The target is a lipopolysaccharide kinase from Betaproteobacteria.

Target sequence: MTHDYVNSEWRQTLEANGMESFEQIWPVGGDAWFEPPNHARGGWSGVTRQVLIMPNGDQVGIFVKRQENHAYRSWRHFFRLAATLERELRNCRRFCELGIPSMEPIYYAERKVDGKLRAILITRELEGYHSLDSAEYRPIRQVARAERQHLIASLAGIIRQMHAHRFQHTCLYPKHLFVKKNPDGSLDARFIDLEKTRWLPFRRRIATRDLDSLQRHAEGWSRTDCLRLFLAYRQEKKLSPASKRLLRTILGKRKR

Starting binder sequence: MSLFDILEKAKDENGDEGLDEDEFYNYAKDYLKKRGLSDDVLKEEVVDMLENVFEEQRDKYLFKNPKEFYKELFKEFLKVLIEYVKSK

Predicted structure:
Amino acid sequence: MTHDYVNSEWRQTLEANGMESFEQIWPVGGDAWFEPPNHARGGWSGVTRQVLIMPNGDQVGIFVKRQENHAYRSWRHFFRLAATLERELRNCRRFCELGIPSMEPIYYAERKVDGKLRAILITRELEGYHSLDSAEYRPIRQVARAERQHLIASLAGIIRQMHAHRFQHTCLYPKHLFVKKNPDGSLDARFIDLEKTRWLPFRRRIATRDLDSLQRHAEGWSRTDCLRLFLAYRQEKKLSPASKRLLRTILGKRKR
Amino acid sequence: MSLFDILEKAKDENGDEGLDEDEFYNYAKDYLKKRGLSDDVLKEEVVDMLENVFEEQRDKYLFKNPKEFYKELFKEFLKVLIEYVKSK
């Protein structure tokens, strides 16, 4: 287990808050889960929220994800079990390297304790962001038309960027898309929940799967706004023949 | 029909997006059949394994033209498939 990670910009803050080591971090928050723990894969995974005091005295929110025996088969090591949080860390770091907007990773470590695989992933809370599943954006019709136009542009842009690098989010749902309103009215959009994000060489497969997932969960979006999102994603004013074929595949109306 | 022939047909239909998943694996099935091998080895488990290997190898495909991209992808497919069959 040699892929521990500490974001150098956060080392001083972690030290000042008594969160330097795996052993110090593991008990933090007790059983005050931010979301109900997921009991799957022969183990469990849970998230707590903490507030840290930065060196300048400011407060910052973080999410501490913990797992015990929550793993998947890793073909890289002949199907040995690996923590699902390790996959999420790799994806977060890769998105940062590629400039794809997502979570800021702070800390990762894993340990075997009494024969059980434990893992910790810490990410920065997205302050000022709201998910598309939040009251601010659900129902989407309550959002002013100008803001909806900015939202469509921002979502299309980050999804296109991710897909251009051949990454499939796999869980592309409104609850995993976070937005923050800029002073000029534009929106900053970010992905979360990269645990199942994967790279594939087949761009049409990637687009089909992710956009299908998104449209199935885009409750309350008009057909017109969904089409605007797709056109913005394709960077077209009207559907080209290739885009018509792609859209038919997404909607399950493809003819042989 | 060669991999390059299939790629040229896909370019006419799909533009610069390259091969679709089905086009790639149909070529793979035909390749195996011509060599007297069953395409039963391309079951879902094996395809999932191959796609994970492609992800690990993704950096070696950066900046390749489409012909080189899919040629290298298919070479890796064969290598992994042979190793899988030997491990069973």
């Amino acid at each position: 287990m040699t892929h521990d990670y500490v974001n150098s910009e956060w080392r001083q803050t972690l030290e000042a808050n008594g969160m330097e080591s795996f052993e110090q971090i593991w008990p933090v928050g007790g059983d005050a889960w931010f979301e109900p723990p997921n009991h799957a894969r022969g183990g469990w995974s849970g998230v707590t929220r903490q507030v840290l005091i930065m060196p300048n005295g400011d407060q910052v929110g973080i999410f501490v994800k913990r797992q015990e025996n929550h793993a998947y088969r890793s073909w890289r090591h002949f199907f040995r079990l690996a923590a699902t949080l390790e996959r999420e860390l790799r994806n977060c770091r890769r998105f940062c390297e590629l400039g794809i907007p997502s979570m800021e990773p702070i800390y990762y470590a894993e340990r075997k304790v009494d024969g059980k695989l434990r893992a910790i992933l810490i990410t920065r809370e997205l302050e000022g962001y709201h998910s598309l599943d939040s009251a601010e954006y659900r129902p989407i019709r309550q959002v002013a038309r100008a803001e909806r136009q900015h939202l469509i542009a921002s979502l299309a842009g980050i999804i296109r960027q991710m897909h251009a690098h051949r990454f499939q989010h796999t869980c592309l749902y409104p609850k995993h898309l976070f937005v923050k309103k800029n002073p000029d009215g534009s929106l900053d959009a970010r992905f979360i929940d990269l645990e199942k994000t994967r790279w594939l060489p087949f761009r049409r497969r990637i687009a089909t799967r992710d956009l299908d997932s998104l449209q199935r969960h885009a409750e309350g979006w008009s057909r017109t706004d969904c089409l605007r999102l797709f056109l913005a994603y394709r960077q077209e004013k009207k559907l080209s023949p290739a885009s018509k074929r792609l859209l038919r595949t997404i909607l399950g109306k493809r003819k042989r | 029909m060669s991999l390059f022939d299939i790629l040229e047909k896909a370019k006419d239909e799909n533009g610069d997006e390259g091969l679709d998943e089905d086009e790639f694996y149909n070529y793979a099935k035909d390749y195996l059949k011509k060599r007297g091998l069953s395409d039963d080895v391309l079951k879902e488990e094996v395809v999932d394994m191959l796609e994970n290997v492609f992800e690990e190898q993704r950096d070696k495909y950066l900046f390749k033209n489409p012909k080189e991209f899919y040629k290298e992808l298919f070479k890796e497919f064969l290598k992994v498939l042979i190793e899988y069959v030997k491990s069973k």

All structures and effects described here come from computation, not from experiment.

## Variant 1: G15A, E56K

The binder's Gly15 has no steady contact, while Glu56 lies against the target's Trp75 and Arg76. The variant scores below the starting design, which remains the running best. No reliable pose emerges. Placing a lysine beside Arg76 may cause repulsion, though losing the flexible glycine could also matter.

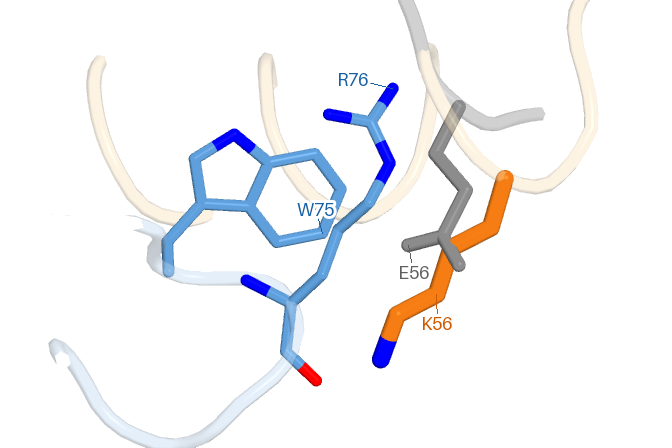
E56K near the target's Trp75 and Arg76, with the old side chain gray, the new one orange and target residues blue. Each close-up shows one of several predicted models, with close polar atoms joined by dashes; some don't hold up in repeat predictions, and the text doesn't count them.

## Variant 2: G18D, L19P, L62D

Among these binder loop residues, Leu19 grazes the target's Phe202, while Gly18 and Leu62 make no lasting contact. The modelled interaction gets much stronger, and this variant becomes the running best.

The binder shifts, Asp18 forms salt bridges with the target's Arg166 and Arg203, and Pro19 settles against Pro201 and Phe202. Asp62 makes no steady contact. Pairing an acid with these arginines while stiffening the loop is a plausible explanation, although no swap is tested alone.

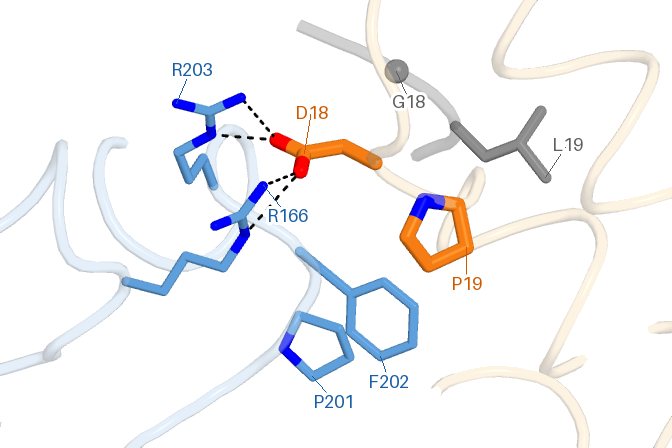
G18D and L19P with the target's Arg166, Pro201, Phe202 and Arg203.

## Variant 3: E21D, F24Y

Both original residues, in binder helix 2, rest on the target's Phe202, and Glu21 also forms a salt bridge with Arg205. This pair scores far below the running best and is dropped. Without a dependable pose the cause is uncertain, but tyrosine's hydroxyl may suit the nonpolar patch poorly.

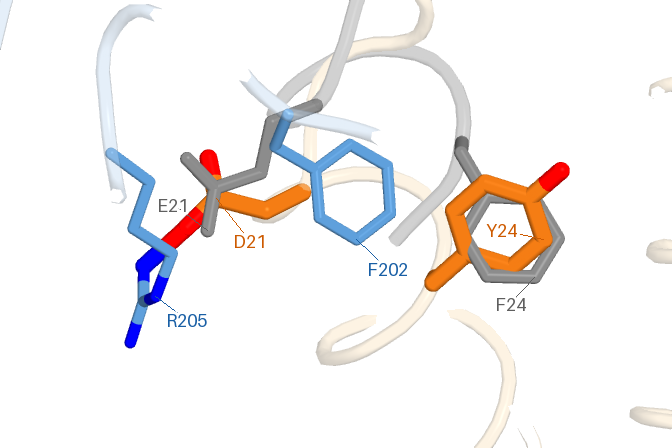
E21D and F24Y near the target's Phe202 and Arg205.

## Variant 4: E21Q, Y61W

Glu21 lies against the target's Phe202 and Arg205, and the binder's Tyr61 touches Trp199. The modelled interaction is essentially unchanged, so the running best stays.

Both new residues keep that packing. Gln21 loses the salt bridge to Arg205, but in a shifted pose the binder's Asp22 supplies one. The charge at position 21 therefore appears dispensable.

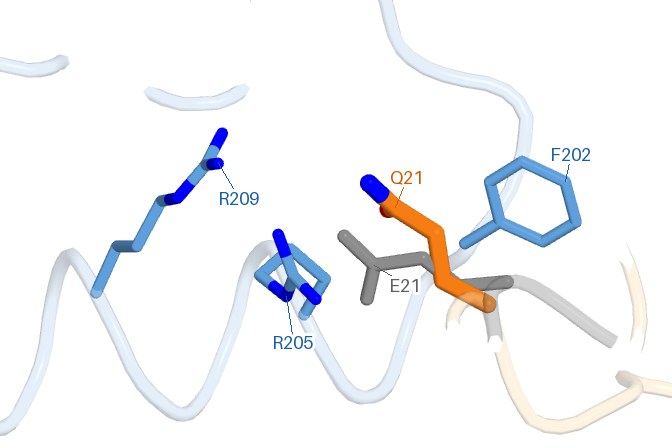
E21Q with the target's Phe202, Arg205 and Arg209.

## Variant 5: Q57R, R58K

In binder helix 3, Gln57 has no steady partner. Arg58 lies on the target's Trp199 and hydrogen-bonds to Asn91, despite the like charge of nearby Arg90. The modelled interaction becomes much weaker, and neither swap is kept.

Lys58 still touches Trp199 but loses the hydrogen bond, and the binder's Asp59 loses its salt bridge to Arg90. Arg57 finds no partner. Arginine's flat, hydrogen-bonding tip may matter more at position 58 than charge alone.

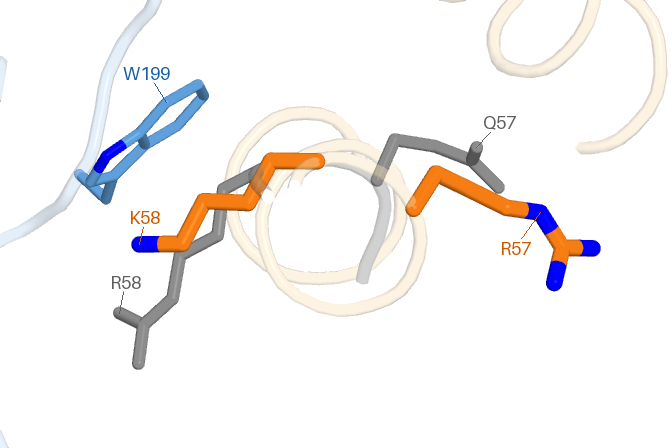
R58K and Q57R beside the target's Trp199.

## Variant 6: E44K, E56I, Y84F

The binder's Glu44 pairs with the target's Arg209, Glu56 hydrogen-bonds to Ser74 and touches Arg76 and His77, and Tyr84 rests on Trp75. The variant scores about level with the running best and does not replace it.

Lys44 and Phe84 have no steady contacts, while Ile56 packs against Trp75 and Arg76. New salt bridges from the binder's Asp12 and Glu13 to the target's Arg203 and Arg234 may offset the losses, which include Arg58's bond to Asn91.

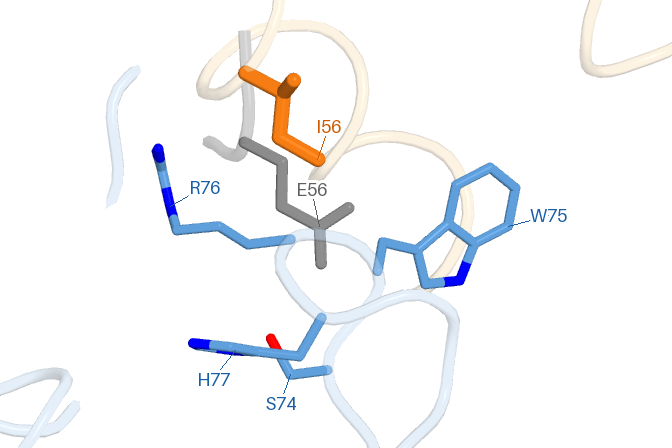
E56I with the target's Ser74, Trp75, Arg76 and His77.

## Variant 7: Q57L, R58F, L73K

Gln57 has no steady contact, Arg58 engages the target's Asn91 and Trp199, and the binder's Leu73 brushes Trp199. The result falls far below the running best and is discarded. No pose is predicted with confidence. Phenylalanine cannot supply arginine's hydrogen bond, but the other swaps may share the blame.

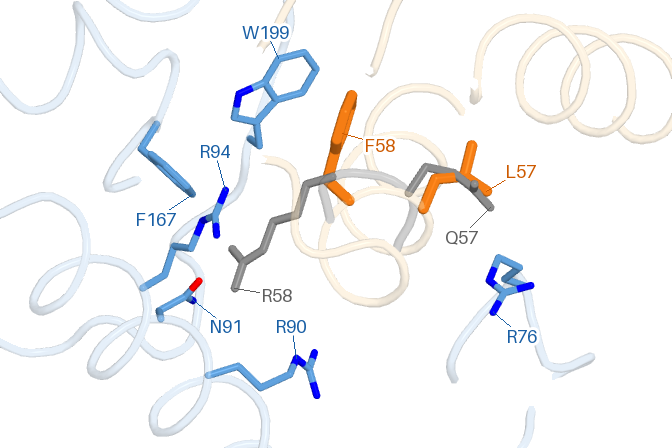
R58F and Q57L near the target's Arg90, Asn91 and Trp199.

## Variant 8: D18E, D20Q, E51Q

The binder's Asp18 bridges the target's Arg166 and Arg203, Asp20 skims Phe202, and Glu51 pairs with Arg198 while touching Leu200. These swaps greatly weaken the modelled interaction and are set aside.

The pose is too uncertain to read. Removing negative charge opposite an arginine-rich surface is a likely cost, and the longer side chain at 18 may misplace its carboxylate.

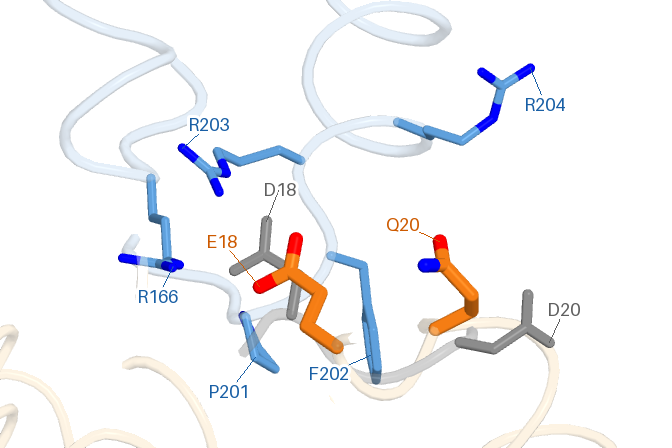
D18E and D20Q near the target's Arg166, Phe202 and Arg203.

## Variant 9: N52K, R58Q

The binder's Asn52 touches the target's Trp75, and Arg58 contacts Asn91 and Trp199. Scoring far below the running best, the variant is not retained. It yields no trustworthy pose. Glutamine may be too short to replace Arg58, and Lys52 adds positive charge near an already basic surface.

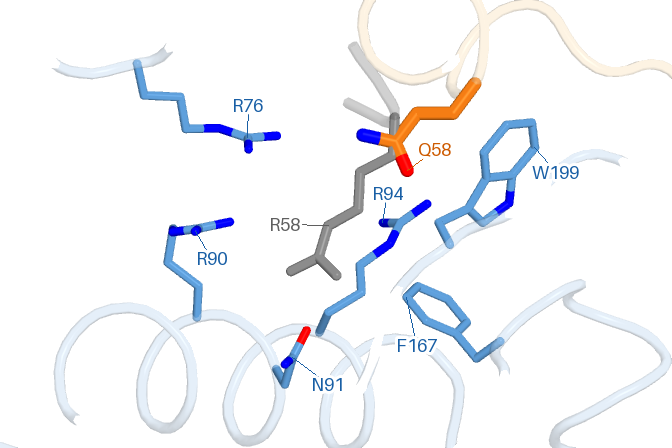
R58Q near the target's Arg90, Asn91 and Trp199.

## Variant 10: E21P, V47L

Glu21 packs against the target's Phe202 and forms a salt bridge with Arg205, which the binder's Val47 also touches. This variant scores far above the running best and takes its place.

Pro21 keeps the packing without the salt bridge, and the longer Leu47 reaches Phe202 as well as Arg205. The binder's Asn52 gains a hydrogen bond to Arg198. Fuller nonpolar enclosure of Phe202 probably helps, and proline may steady the start of helix 2, but their contributions cannot be separated.

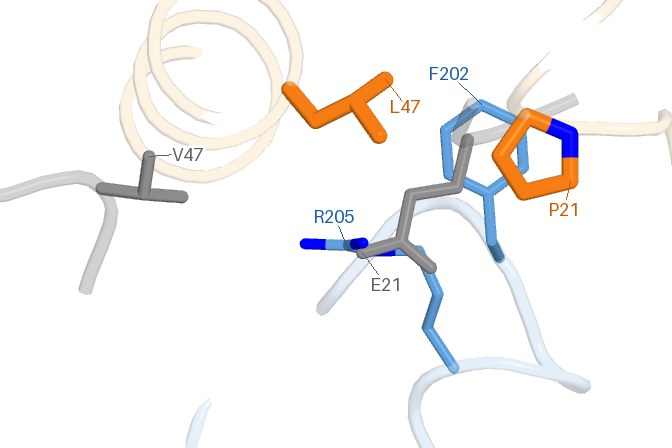
E21P and V47L with the target's Phe202 and Arg205.

## Variant 11: E17D, E44D, D59E

In the new running best, Glu17 grazes the target's Arg203, Glu44 pairs with Arg205, and Asp59 bridges Arg76 and Arg90. The modelled interaction gets weaker, so the swaps are not kept.

Asp17 gains backbone hydrogen bonds with Arg166 and Arg203, and Asp44 retains its partner. Glu59 holds Arg90 but loses Arg76, and the binder's Phe63 leaves Arg94. Side-chain length at 59 may matter even when charge is conserved.

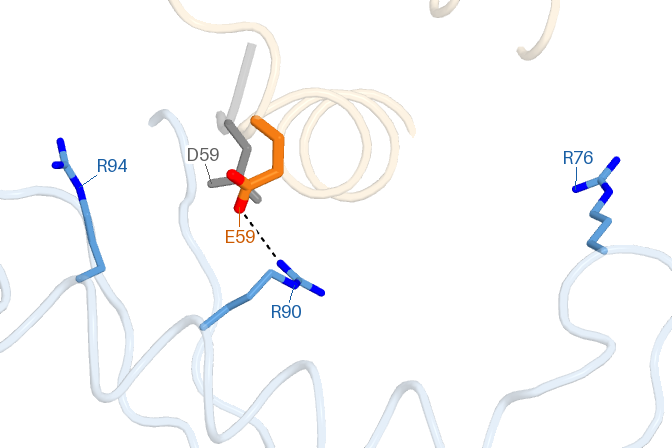
D59E with the target's Arg76, Arg90 and Arg94.

## Variant 12: L50F, F54V, R58Q

Along binder helix 3, Leu50 covers the target's Pro201 and Phe202, Phe54 spans Trp199 to Pro201, and Arg58 meets Asn91 and Trp199. The variant lands far below the running best, which stands.

Phe50 keeps the same partners, but the smaller Val54 loses Leu200. Gln58 gives up Asn91 and hydrogen-bonds to the Trp199 backbone, while the binder's Glu55 loses its own bond there. Thinner packing and these rearranged bonds probably contribute.

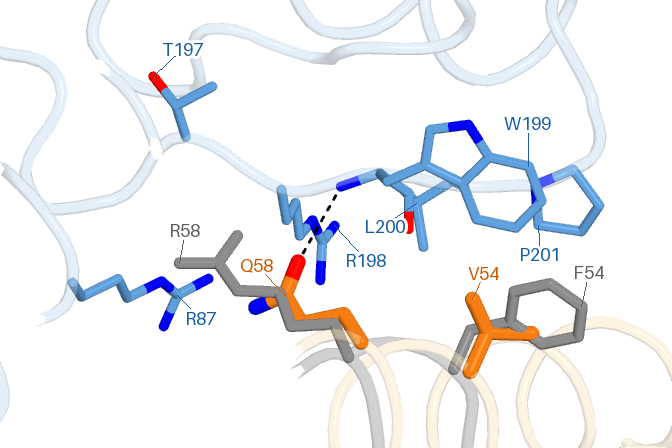
R58Q and F54V with the target's Arg198, Trp199, Leu200 and Pro201.

## Variant 13: E17D, D59E

These swaps recur without E44D, replacing Glu17, which skims the target's Arg203, and Asp59, which pairs with Arg76 and Arg90. The modelled interaction is much weaker than in the running best, and the pair is dropped.

Asp17 still only skims Arg203, while Glu59 has no steady contact, again suggesting that aspartate fits better at 59. The contacts do not explain why including E44D softens the loss.

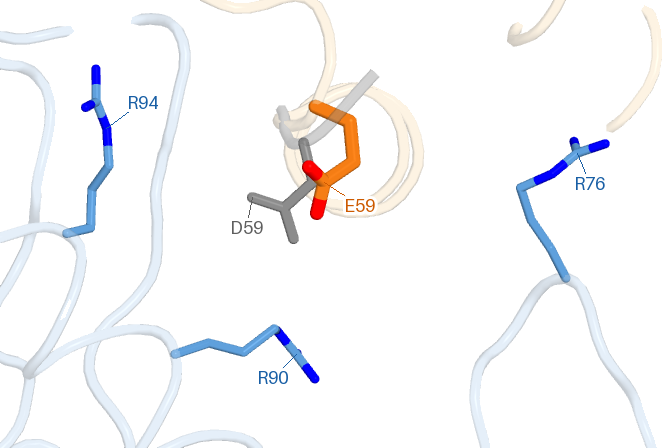
D59E near the target's Arg76, Arg90 and Arg94.

## Variant 14: P19L, L50M, N52L

The binder's Pro19 rests on the target's Phe202, Leu50 covers Pro201 and Phe202, and Asn52 hydrogen-bonds to Arg198. Together the swaps score far below the running best, and none carries forward.

Leu19 and Met50 still touch Phe202, but Met50 loses Pro201, and Leu52 trades the hydrogen bond for contact with Trp75. These losses, or a looser loop without proline, could account for the decline.

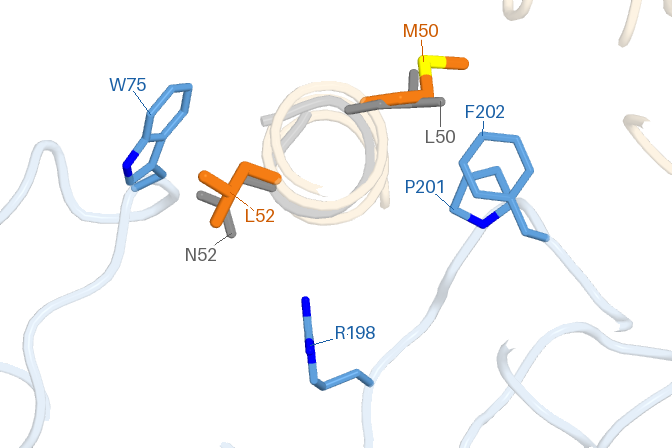
L50M and N52L with the target's Trp75, Arg198, Pro201 and Phe202.

## Variant 15: D48N, R58M, F74L

The binder's Asp48 lightly touches the target's Arg205, Arg58 contacts Asn91 and Trp199, and Phe74 lies against Phe202. The modelled interaction weakens sharply, leaving the running best in place.

Asn48 remains peripheral, and Leu74 loses Phe202. Met58 packs against Arg94, Phe167 and Trp199 but lacks the bond to Asn91. Its extra packing apparently cannot make up for the combined losses.

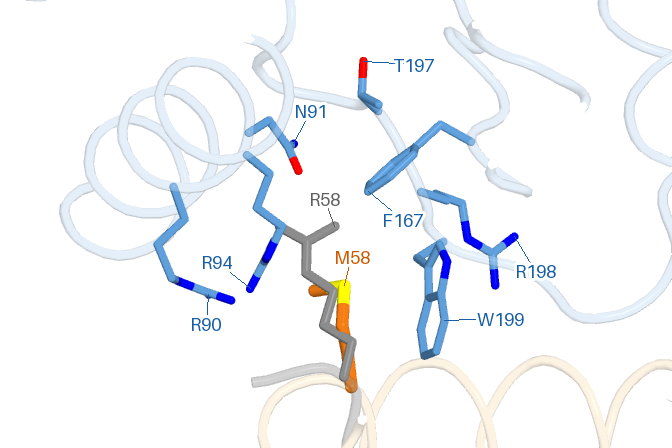
R58M with the target's Asn91, Arg94, Phe167 and Trp199.

## Variant 16: F54V, R58Q

With Leu50 left intact, this variant replaces Phe54, which covers the target's Trp199 to Pro201, and Arg58, which meets Asn91 and Trp199. It scores far below the running best and is discarded.

The pose shifts, and the contacts with Leu200 and Asn91 again disappear. L50F is thus not needed for the large decline in variant 12, although the two remaining swaps are not separated.

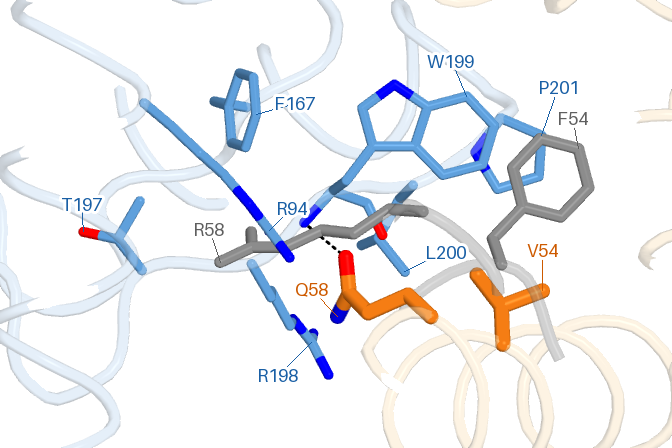
R58Q and F54V with the target's Arg198, Trp199, Leu200 and Pro201.

## What the target wants from a binder

The overall best is variant 10, carrying G18D, L19P, E21P, V47L and L62D. It scores far above the starting design, with a confidently predicted interface.

Final binder sequence: MSLFDILEKAKDENGDEDPDPDEFYNYAKDYLKKRGLSDDVLKEEVLDMLENVFEEQRDKYDFKNPKEFYKELFKEFLKVLIEYVKSK

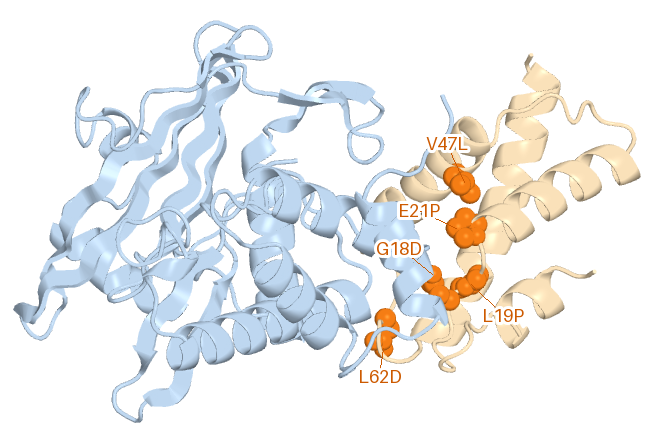
The final complex, with the target pale blue, the binder pale orange and side chains that differ from the start as orange spheres.

The predictions favor close nonpolar packing around the target's loop from Trp199 to Phe202. The binder's Pro19, Pro21, Phe24, Leu47, Leu50 and Phe74 surround Phe202, while the large ring of Phe54 covers Trp199, Leu200 and Pro201.

Around this core, they favor acids that meet the target's arginines: Asp18 at Arg166, Glu51 at Arg205 and Arg209, and Asp59 at Arg76 and Arg90. The binder's Arg58 is the notable positive charge, lying on Trp199 and hydrogen-bonding to Asn91. Every variant replacing it scores far below the running best, though each includes other swaps. The acids at binder positions 21, 44 and 56 appear more replaceable.

With the same caution about combined swaps, the predictions argue against shrinking Phe54 or Phe74, lengthening Asp18 or Asp59, neutralizing Glu51, or placing lysine at binder positions 52 or 56.